# Reading a nanobody interface on an ArsR family regulator

How can one binder suit both greasy and charged groups in a small area? This site on an ArsR family transcriptional regulator from Paraburkholderia terrae mixes aromatic and aliphatic side chains with acidic and basic ones. Covering the former can be favorable, but burying a charge without a partner is costly.

Target sequence: MPALPRHDRLPDGSAQFQIVNEINIDVIHKALANPVRRNILGWLRSPQAYFQDQEFPLDFGVCAKSIDRRCGLAQSTVSEHLKTLLSANLITSRRISQCVFFNRNESVIQAFLKHAHAKL

Starting nanobody (VHH): QVQLVESGGGLVQAGGSLRLSCAASGRGIVIYASGWFRQAPGKERDIVAAISSRTGSTYYADSVKGRFTISRDNAKNTVYLQMNSLKPEDTAVYYCNADFRYANSYNRYESWGQGTQVTVSS

Predicted structure:
């Protein structure tokens, strides 16, 4: 199984993400086998269309509260969906102040799409 | 290999002003957003201000609203922080942050500057 991407943090708080283009195919398939998680991935493709009520600039990412509001589900339910997407490395997160912000992990998504095209 | 170079820090009296600059260098980059963060001794690094490259929309921490202004010059890939009415509580190392991709890739990356010291004396 390919190795999943990972993030490294330098000791002084500076960071450069290291992304390894190996993926866990089964984990990704399981993560995509849910319509809420597919919707979240789709909305994150076009944040300006779906999350215009967010005050923090959307180009940094979409905060958990914005995703909660869009889903219309209990916060704990959305949090578990986000954890599942994170575990599949289909999204990335960063914490800014008291909020967690999410973006699509395009290298993993593209690697998965290439795998699916070649094998399915 | 994006490099963020901060400048403009220093020592200033309370009530004074400073202007920080952060220039991003590197070939073939598309910056999504830039921000300023600060870390005071014994505290965690936290957001000060952020700006979208595409829309120009801004965010400010409550502690700096009305005193600090973030701006950017897209032609120079440079972000600025104008800091007015400085207080001793603003004393910190200020870090520039950029969220970007390379033009030939869809991968998102984050880069940080090495930081510039701002010291506000009474």
């Amino acid at each position: 199984m390919p190795a999943l991407p990972r993030h490294d943090r330098l000791p002084d708080g500076s960071a450069q993400f290291q992304i390894v283009n190996e993926i866990n195919i089964d984990v990704i398939h399981k993560a995509l086998a849910n319509p809420v998680r597919r919707n979240i991935l789709g909305w994150l493709r076009s944040p300006q269309a779906y999350f215009q009520d967010q005050e923090f600039p959307l180009d940094f990412g979409v905060c958990a509260k914005s995703i909660d509001r869009r889903c219309g589900l209990a916060q704990s339910t959305v949090s578990e969906h986000l954890k599942t997407l994170l575990s599949a490395n289909l999204i990335t997160s960063r914490r800014i102040s008291q909020c967690v912000f999410f973006n699509r992990n395009e290298s993993v998504i593209q690697a998965f799409l290439k795998h699916a095209h070649a094998k399915l | 290999q994006v490099q963020l170079v901060e400048s403009g820090g220093g020592l200033v009296q309370a009530g004074g002003s400073l202007r920080l600059s952060c220039a991003a260098s590197g070939r073939g980059i598309v910056i999504y957003a830039s921000g300023w963060f600060r870390q005071a001794p014994g505290k965690e690094r936290d957001i000060v201000a952020a700006i979208s490259s595409r829309t120009g929309s801004t965010y400010y921490a409550d502690s700096v609203k009305g005193r600090f202004t973030i701006s950017r010059d897209n032609a120079k890939n440079t972000v600025y922080l104008q800091m007015n009415s400085l207080k001793p509580e603003d004393t910190a190392v200020y870090y520039c942050n950029a969220d970007f991709r390379y033009a030939n890739s869809y991968n998102r990356y984050e880069s940080w500057g090495q930081g510039t010291q701002v010291t506000v004396s009474s």

Numbering is sequential along each chain and follows no antibody scheme. All structures and binding effects here, however plausible, are computed and not measured. Each variant is built on and compared with the reference, the best design so far.

## 1. Ser52Arg

Problem: What follows when Ser52Arg puts a long, positive side chain in the binder's CDR2?

Solution: The variant is much less likely to bind, by the model. Ser52 hydrogen-bonds to target Asp59, whereas the variant has no reliable pose. Arginine complements aspartate in charge, but it may be too long for a spot within serine's reach.

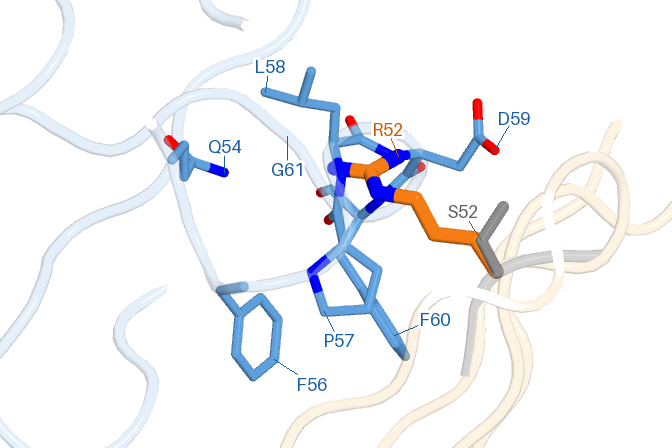
Ser52Arg, laid onto the earlier pose near target Pro57, Asp59 and Phe60, with the old side chain gray, the new one orange and target residues blue. Here and below, any dashes link polar atoms that lie close in one sampled model; the description keeps to bonds found in a majority of the models.

## 2. Arg108Asn and Ser111Met

Problem: How does CDR3 respond to Arg108Asn with Ser111Met?

Solution: By the model, binding becomes less likely. Arg108 hydrogen-bonds to the backbone of target Asp59 and to target Asn103, against which it also packs. Ser111 has no lasting contact. The variant cannot be placed confidently, perhaps because asparagine is too short to span both partners, though Met111 may contribute.

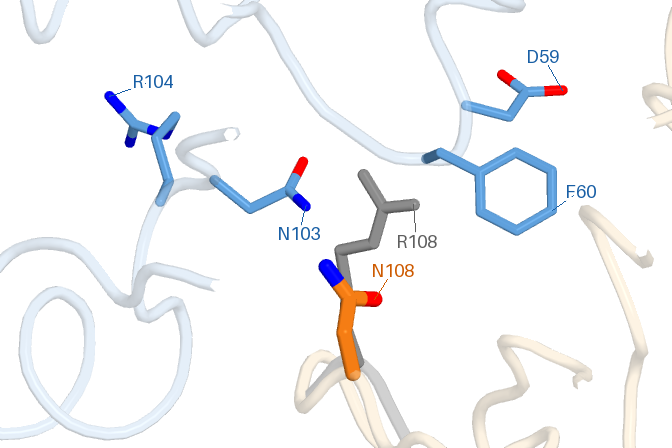
Arg108Asn beside target Asp59, Phe60 and Asn103.

## 3. Ser34Gly and Gly35Lys

Problem: What do Ser34Gly and Gly35Lys do in CDR1?

Solution: The model finds this pair much less likely to bind. Both original residues only graze target Phe60, and the variant's placement is uncertain. Lysine may crowd a position that had no side chain, or the new glycine may loosen the backbone.

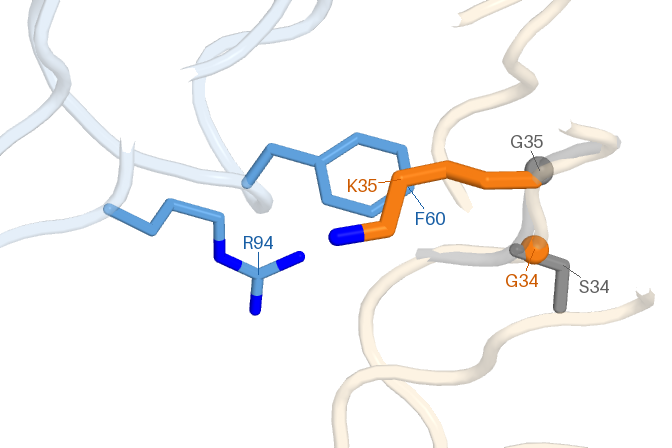
Ser34Gly and Gly35Lys, laid onto the earlier pose near target Phe60 and Arg94.

## 4. Ser34Met and Ser52Tyr

Problem: What happens when Ser34Met and Ser52Tyr enlarge two serines, in CDR1 and CDR2?

Solution: The modelled likelihood of binding falls sharply. No dependable pose remains to replace Ser34's light touch on target Phe60 or Ser52's hydrogen bond to target Asp59. Together with variant 1, this suggests little room at binder position 52, although tyrosine is not tested alone.

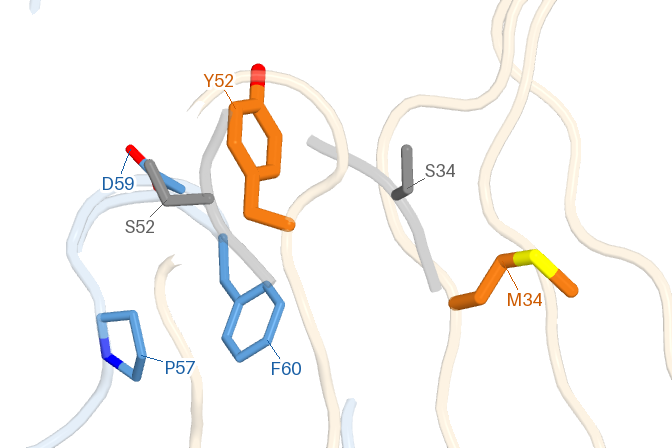
Ser34Met and Ser52Tyr near target Pro57, Asp59 and Phe60.

## 5. Ala33Gly and Asn107Asp

Problem: How does the binder fare with Ala33Gly in CDR1 and Asn107Asp in CDR3?

Solution: It is more likely to bind, by the model, and becomes the reference. Ala33 packs against target Asp59 and Phe60, while Gly33 only brushes Phe60. Asp107 keeps a hydrogen bond to target Ser107 but gives up asparagine's packing and backbone bond there. These thinner contacts do not explain the gain. The pose shifts, possibly to a better fit, and neither mutation can be credited alone.

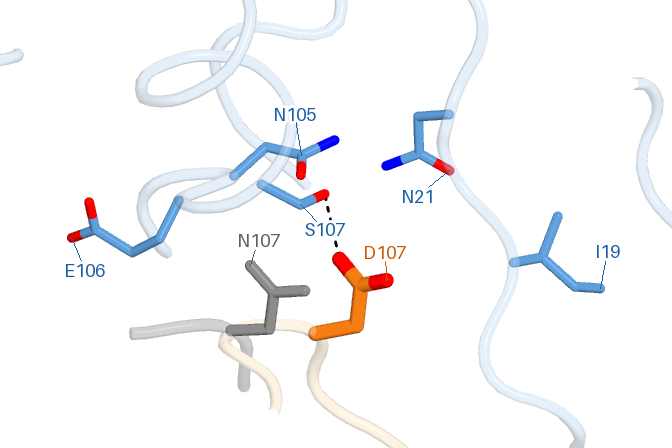
Asn107Asp near target Asn105, Glu106 and Ser107.

## 6. Asp99His

Problem: What is the effect of Asp99His, which trades a CDR3 acid for a ring?

Solution: The model rates it about as likely to bind, so the reference stays. Histidine still packs on target Phe60 but lacks aspartate's salt bridge to target Arg94. As the pose shifts, binder Asn97 also loses its hydrogen bond to Arg94. These two links appear dispensable here.

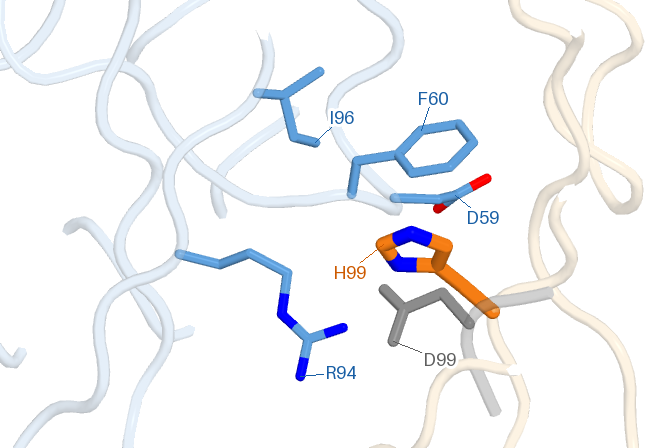
Asp99His beside target Phe60 and Arg94.

## 7. Tyr59Arg and Tyr106Asn

Problem: What comes of Tyr59Arg in CDR2 combined with Tyr106Asn in CDR3?

Solution: Binding is far less likely, by the model. In the reference, Tyr59 rests on target Glu55 and Phe56, and Tyr106 on target Glu106 and Gln110. The variant has no trustworthy pose. Swapping both rings for strongly polar groups probably removes useful packing, but their shares cannot be separated.

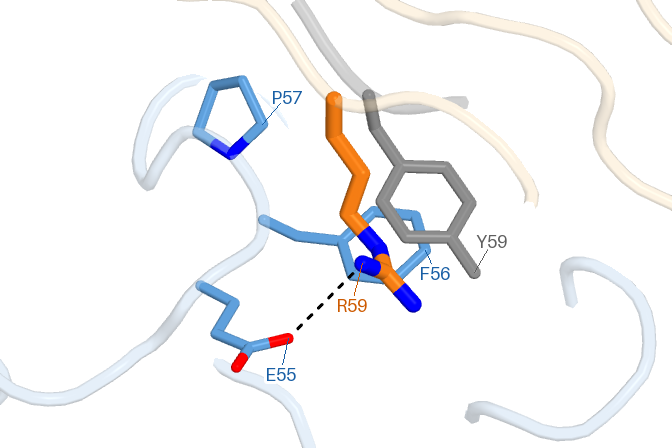
Tyr59Arg near target Glu55, Phe56 and Pro57.

## 8. Ser34Met and Thr58Tyr

Problem: What do Ser34Met in CDR1 and Thr58Tyr in CDR2 do together?

Solution: The model makes this variant more likely to bind, and both mutations join the reference. Before and after, binder residue 34 just skims target Phe60, and residue 58 skims target Glu55 and Pro57. The pose shifts, but the contacts offer no explanation. Since Met34 is tolerated here, Tyr52 becomes the likelier cause of the drop in variant 4.

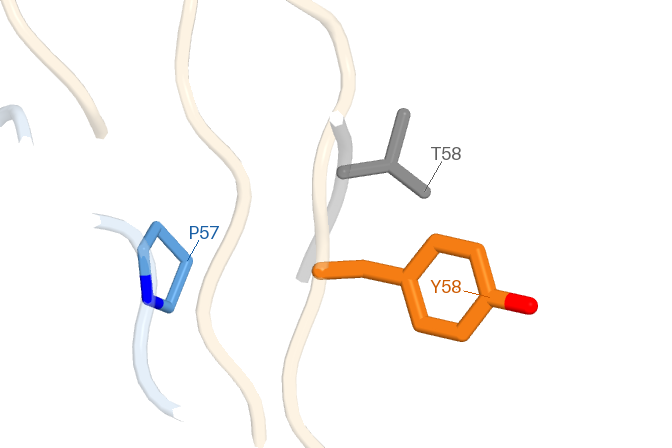
Thr58Tyr beside target Pro57.

## 9. Thr55Lys and Ser57Thr

Problem: How does CDR2 respond to Thr55Lys with Ser57Thr?

Solution: This pair leaves the nanobody much less likely to bind, by the model. Thr55 lightly touches target Gln48 and Asp59, whereas Lys55 finds no stable partner. Thr57, like serine, grazes target Pro57, and the pose shifts. Such small contact changes hardly account for the loss, which may involve the shape of the loop.

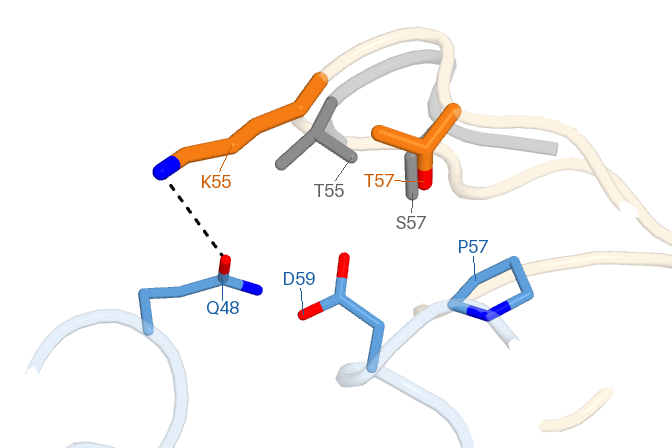
Thr55Lys and Ser57Thr near target Gln48, Pro57 and Asp59.

## 10. Tyr106Leu

Problem: What happens when Tyr106Leu replaces a CDR3 ring with a branched aliphatic group?

Solution: By the model, the variant is more likely to bind, and it takes over as the reference. Tyr106 packs only on target Glu106 in the previous reference, while leucine lies against target Glu106, Ser107 and Gln110. The pose shifts, and binder Tyr32 and Glu110 stop packing on target Asp59 and Arg94, respectively. Leucine's compact shape seems to suit this helix, whose polar residues also offer carbon atoms to pack against.

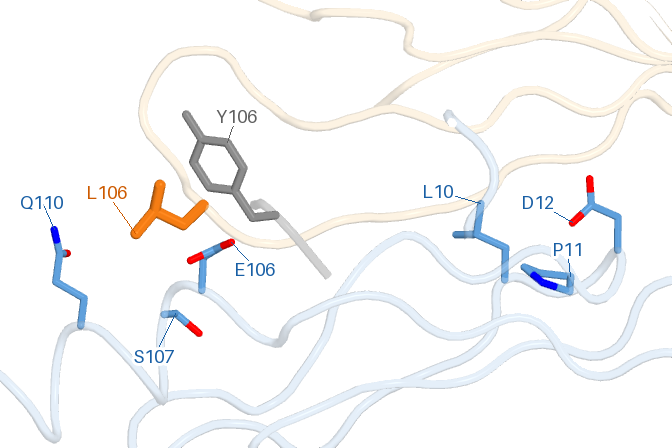
Tyr106Leu beside target Glu106, Ser107 and Gln110.

## 11. Asp99Thr and Arg108Lys

Problem: What results from Asp99Thr and Arg108Lys, both in CDR3?

Solution: The model judges binding less likely. Thr99 stays on target Phe60 and trades the salt bridge to target Arg94 for packing and a hydrogen bond. Lys108 keeps arginine's hydrogen bonds but no longer packs on target Asn103.

In the shifted pose, binder Tyr32 regains target Asp59, and binder Asp107 packs on target Glu106 and bonds to its backbone. However, binder Ser52 and Leu106 lose packing on target Asp59 and Ser107, respectively, and binder Lys65 loses a salt bridge to target Glu55. Either mutation could be responsible.

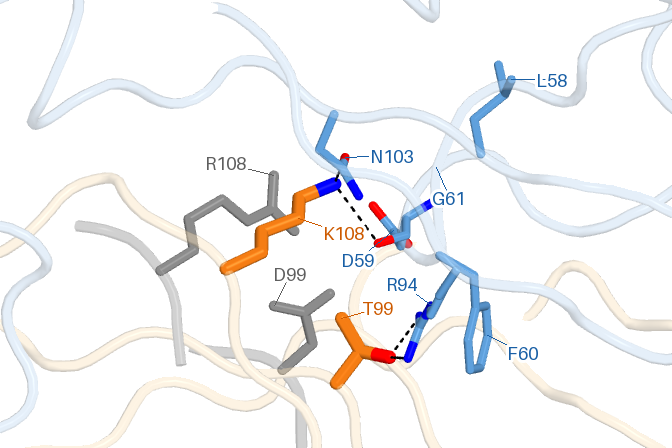
Asp99Thr and Arg108Lys near target Asp59, Phe60, Arg94 and Asn103.

## 12. Tyr59Val and Glu110Ile

Problem: What follows when Tyr59Val and Glu110Ile place aliphatic side chains in CDR2 and CDR3?

Solution: The chance of binding drops steeply, by the model. In the reference, Tyr59 covers target Glu55, Phe56 and Pro57, while Glu110 makes a salt bridge to target Arg94 and a backbone-to-backbone hydrogen bond with target Ala15. The variant docks differently, with Val59 on target Phe56, Phe60, Ile96 and Ser97, and Ile110 on target Gln48 and Asp59. Losing the ring, the charge or both probably undermines the original orientation.

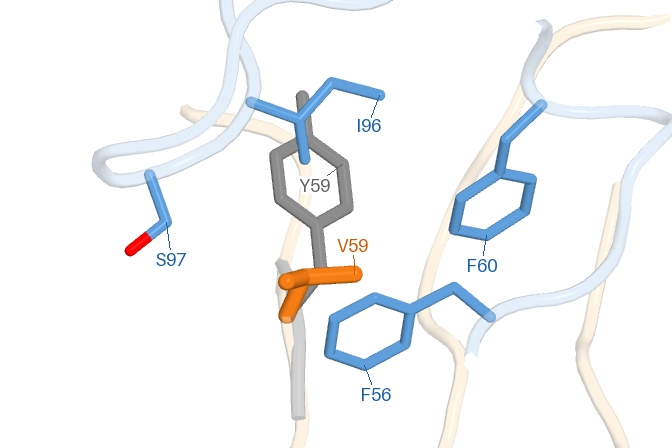
Tyr59Val near target Phe56, Phe60, Ile96 and Ser97, with the old binder laid onto the new pose.

## 13. Tyr59Asn and Leu106Arg

Problem: How does the binder fare with Tyr59Asn in CDR2 and Leu106Arg in CDR3?

Solution: It is much less likely to bind, by the model. Tyr59's packing on the target's Glu55–Pro57 loop and Leu106's on the target helix give way to an unresolved pose. As in variant 7, making both positions strongly polar may remove two supports at once.

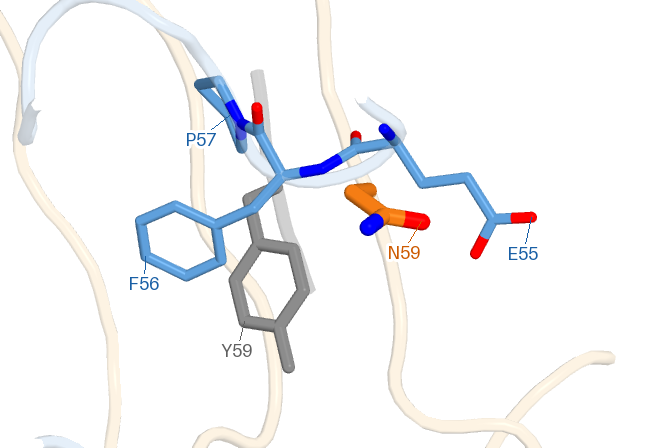
Tyr59Asn near target Glu55, Phe56 and Pro57.

## 14. Arg108Lys

Problem: What does Arg108Lys do by itself in CDR3?

Solution: The model finds the variant less likely to bind. Lysine keeps both hydrogen bonds, to target Asn103 and the target Asp59 backbone, and still packs on Asn103. Elsewhere, binder Ser52 stops packing on target Asp59 and binder Leu106 on target Ser107, as in variant 11. Arginine's broad, flat guanidinium may seat the interface in a way that charge alone cannot.

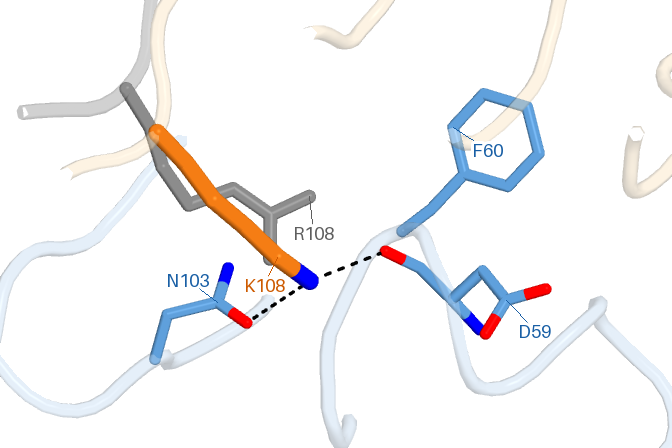
Arg108Lys beside target Asp59, Phe60 and Asn103.

## 15. Glu110Asp

Problem: What changes when Glu110Asp shortens a CDR3 acid?

Solution: The modelled likelihood of binding is essentially unchanged, and the reference stands. Aspartate keeps the salt bridge to target Arg94, packs against it and adds bridges to target Arg6 and Arg9. The pose shifts, and the backbone bond to target Ala15 disappears. The extra bridges bring no net gain, perhaps because they only offset that loss.

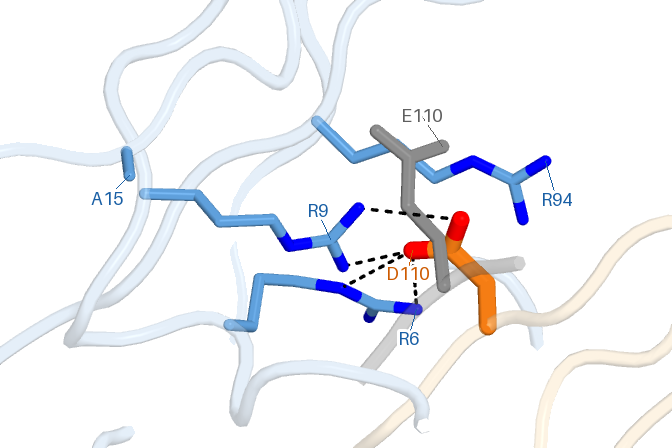
Glu110Asp among target Arg6, Arg9, Ala15 and Arg94.

## What this target wants from a binder

The best design is variant 10, which carries Ala33Gly, Ser34Met, Thr58Tyr, Tyr106Leu and Asn107Asp. By the model, it is far more likely to bind than the start, and its interface is confidently predicted.

Final sequence: QVQLVESGGGLVQAGGSLRLSCAASGRGIVIYGMGWFRQAPGKERDIVAAISSRTGSYYYADSVKGRFTISRDNAKNTVYLQMNSLKPEDTAVYYCNADFRYANSLDRYESWGQGTQVTVSS

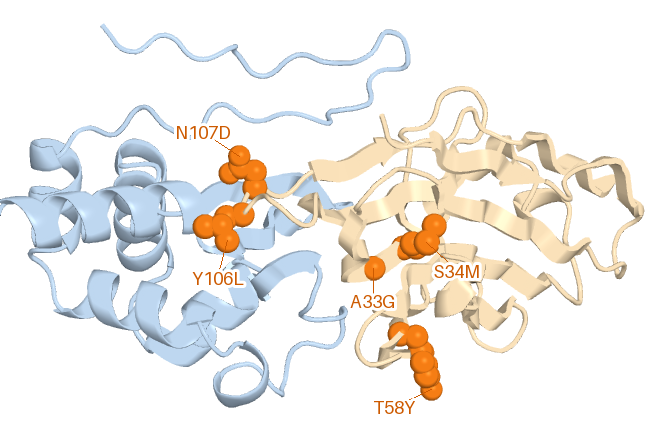
The final complex, with the target pale blue, the binder pale orange and side chains that differ from the start as orange spheres.

The predictions favor nonpolar cover for target Phe56, Pro57, Phe60 and Ile96, supplied by binder Phe37, Ile47, Ala50 and Tyr59. Every replacement of Tyr59 fares much worse, though always alongside another mutation. Against the target helix, leucine is preferred to tyrosine at binder position 106, with Asp107 hydrogen-bonding beside it.

Around target Asp59, the favored binder has a small hydrogen-bond donor at 52, a salt bridge from Arg54, and arginine at 108 reaching across to target Asn103. Binder Lys65 pairs with target Glu55. Facing target Arg94, either acid serves at binder position 110, while position 99 also accepts histidine.

The predictions argue against bulk at binder position 52, lysine for Arg108, and strongly polar replacements at both 59 and 106. The pairs Ser34Gly with Gly35Lys and Thr55Lys with Ser57Thr are also best avoided, even though those positions make little contact with the target.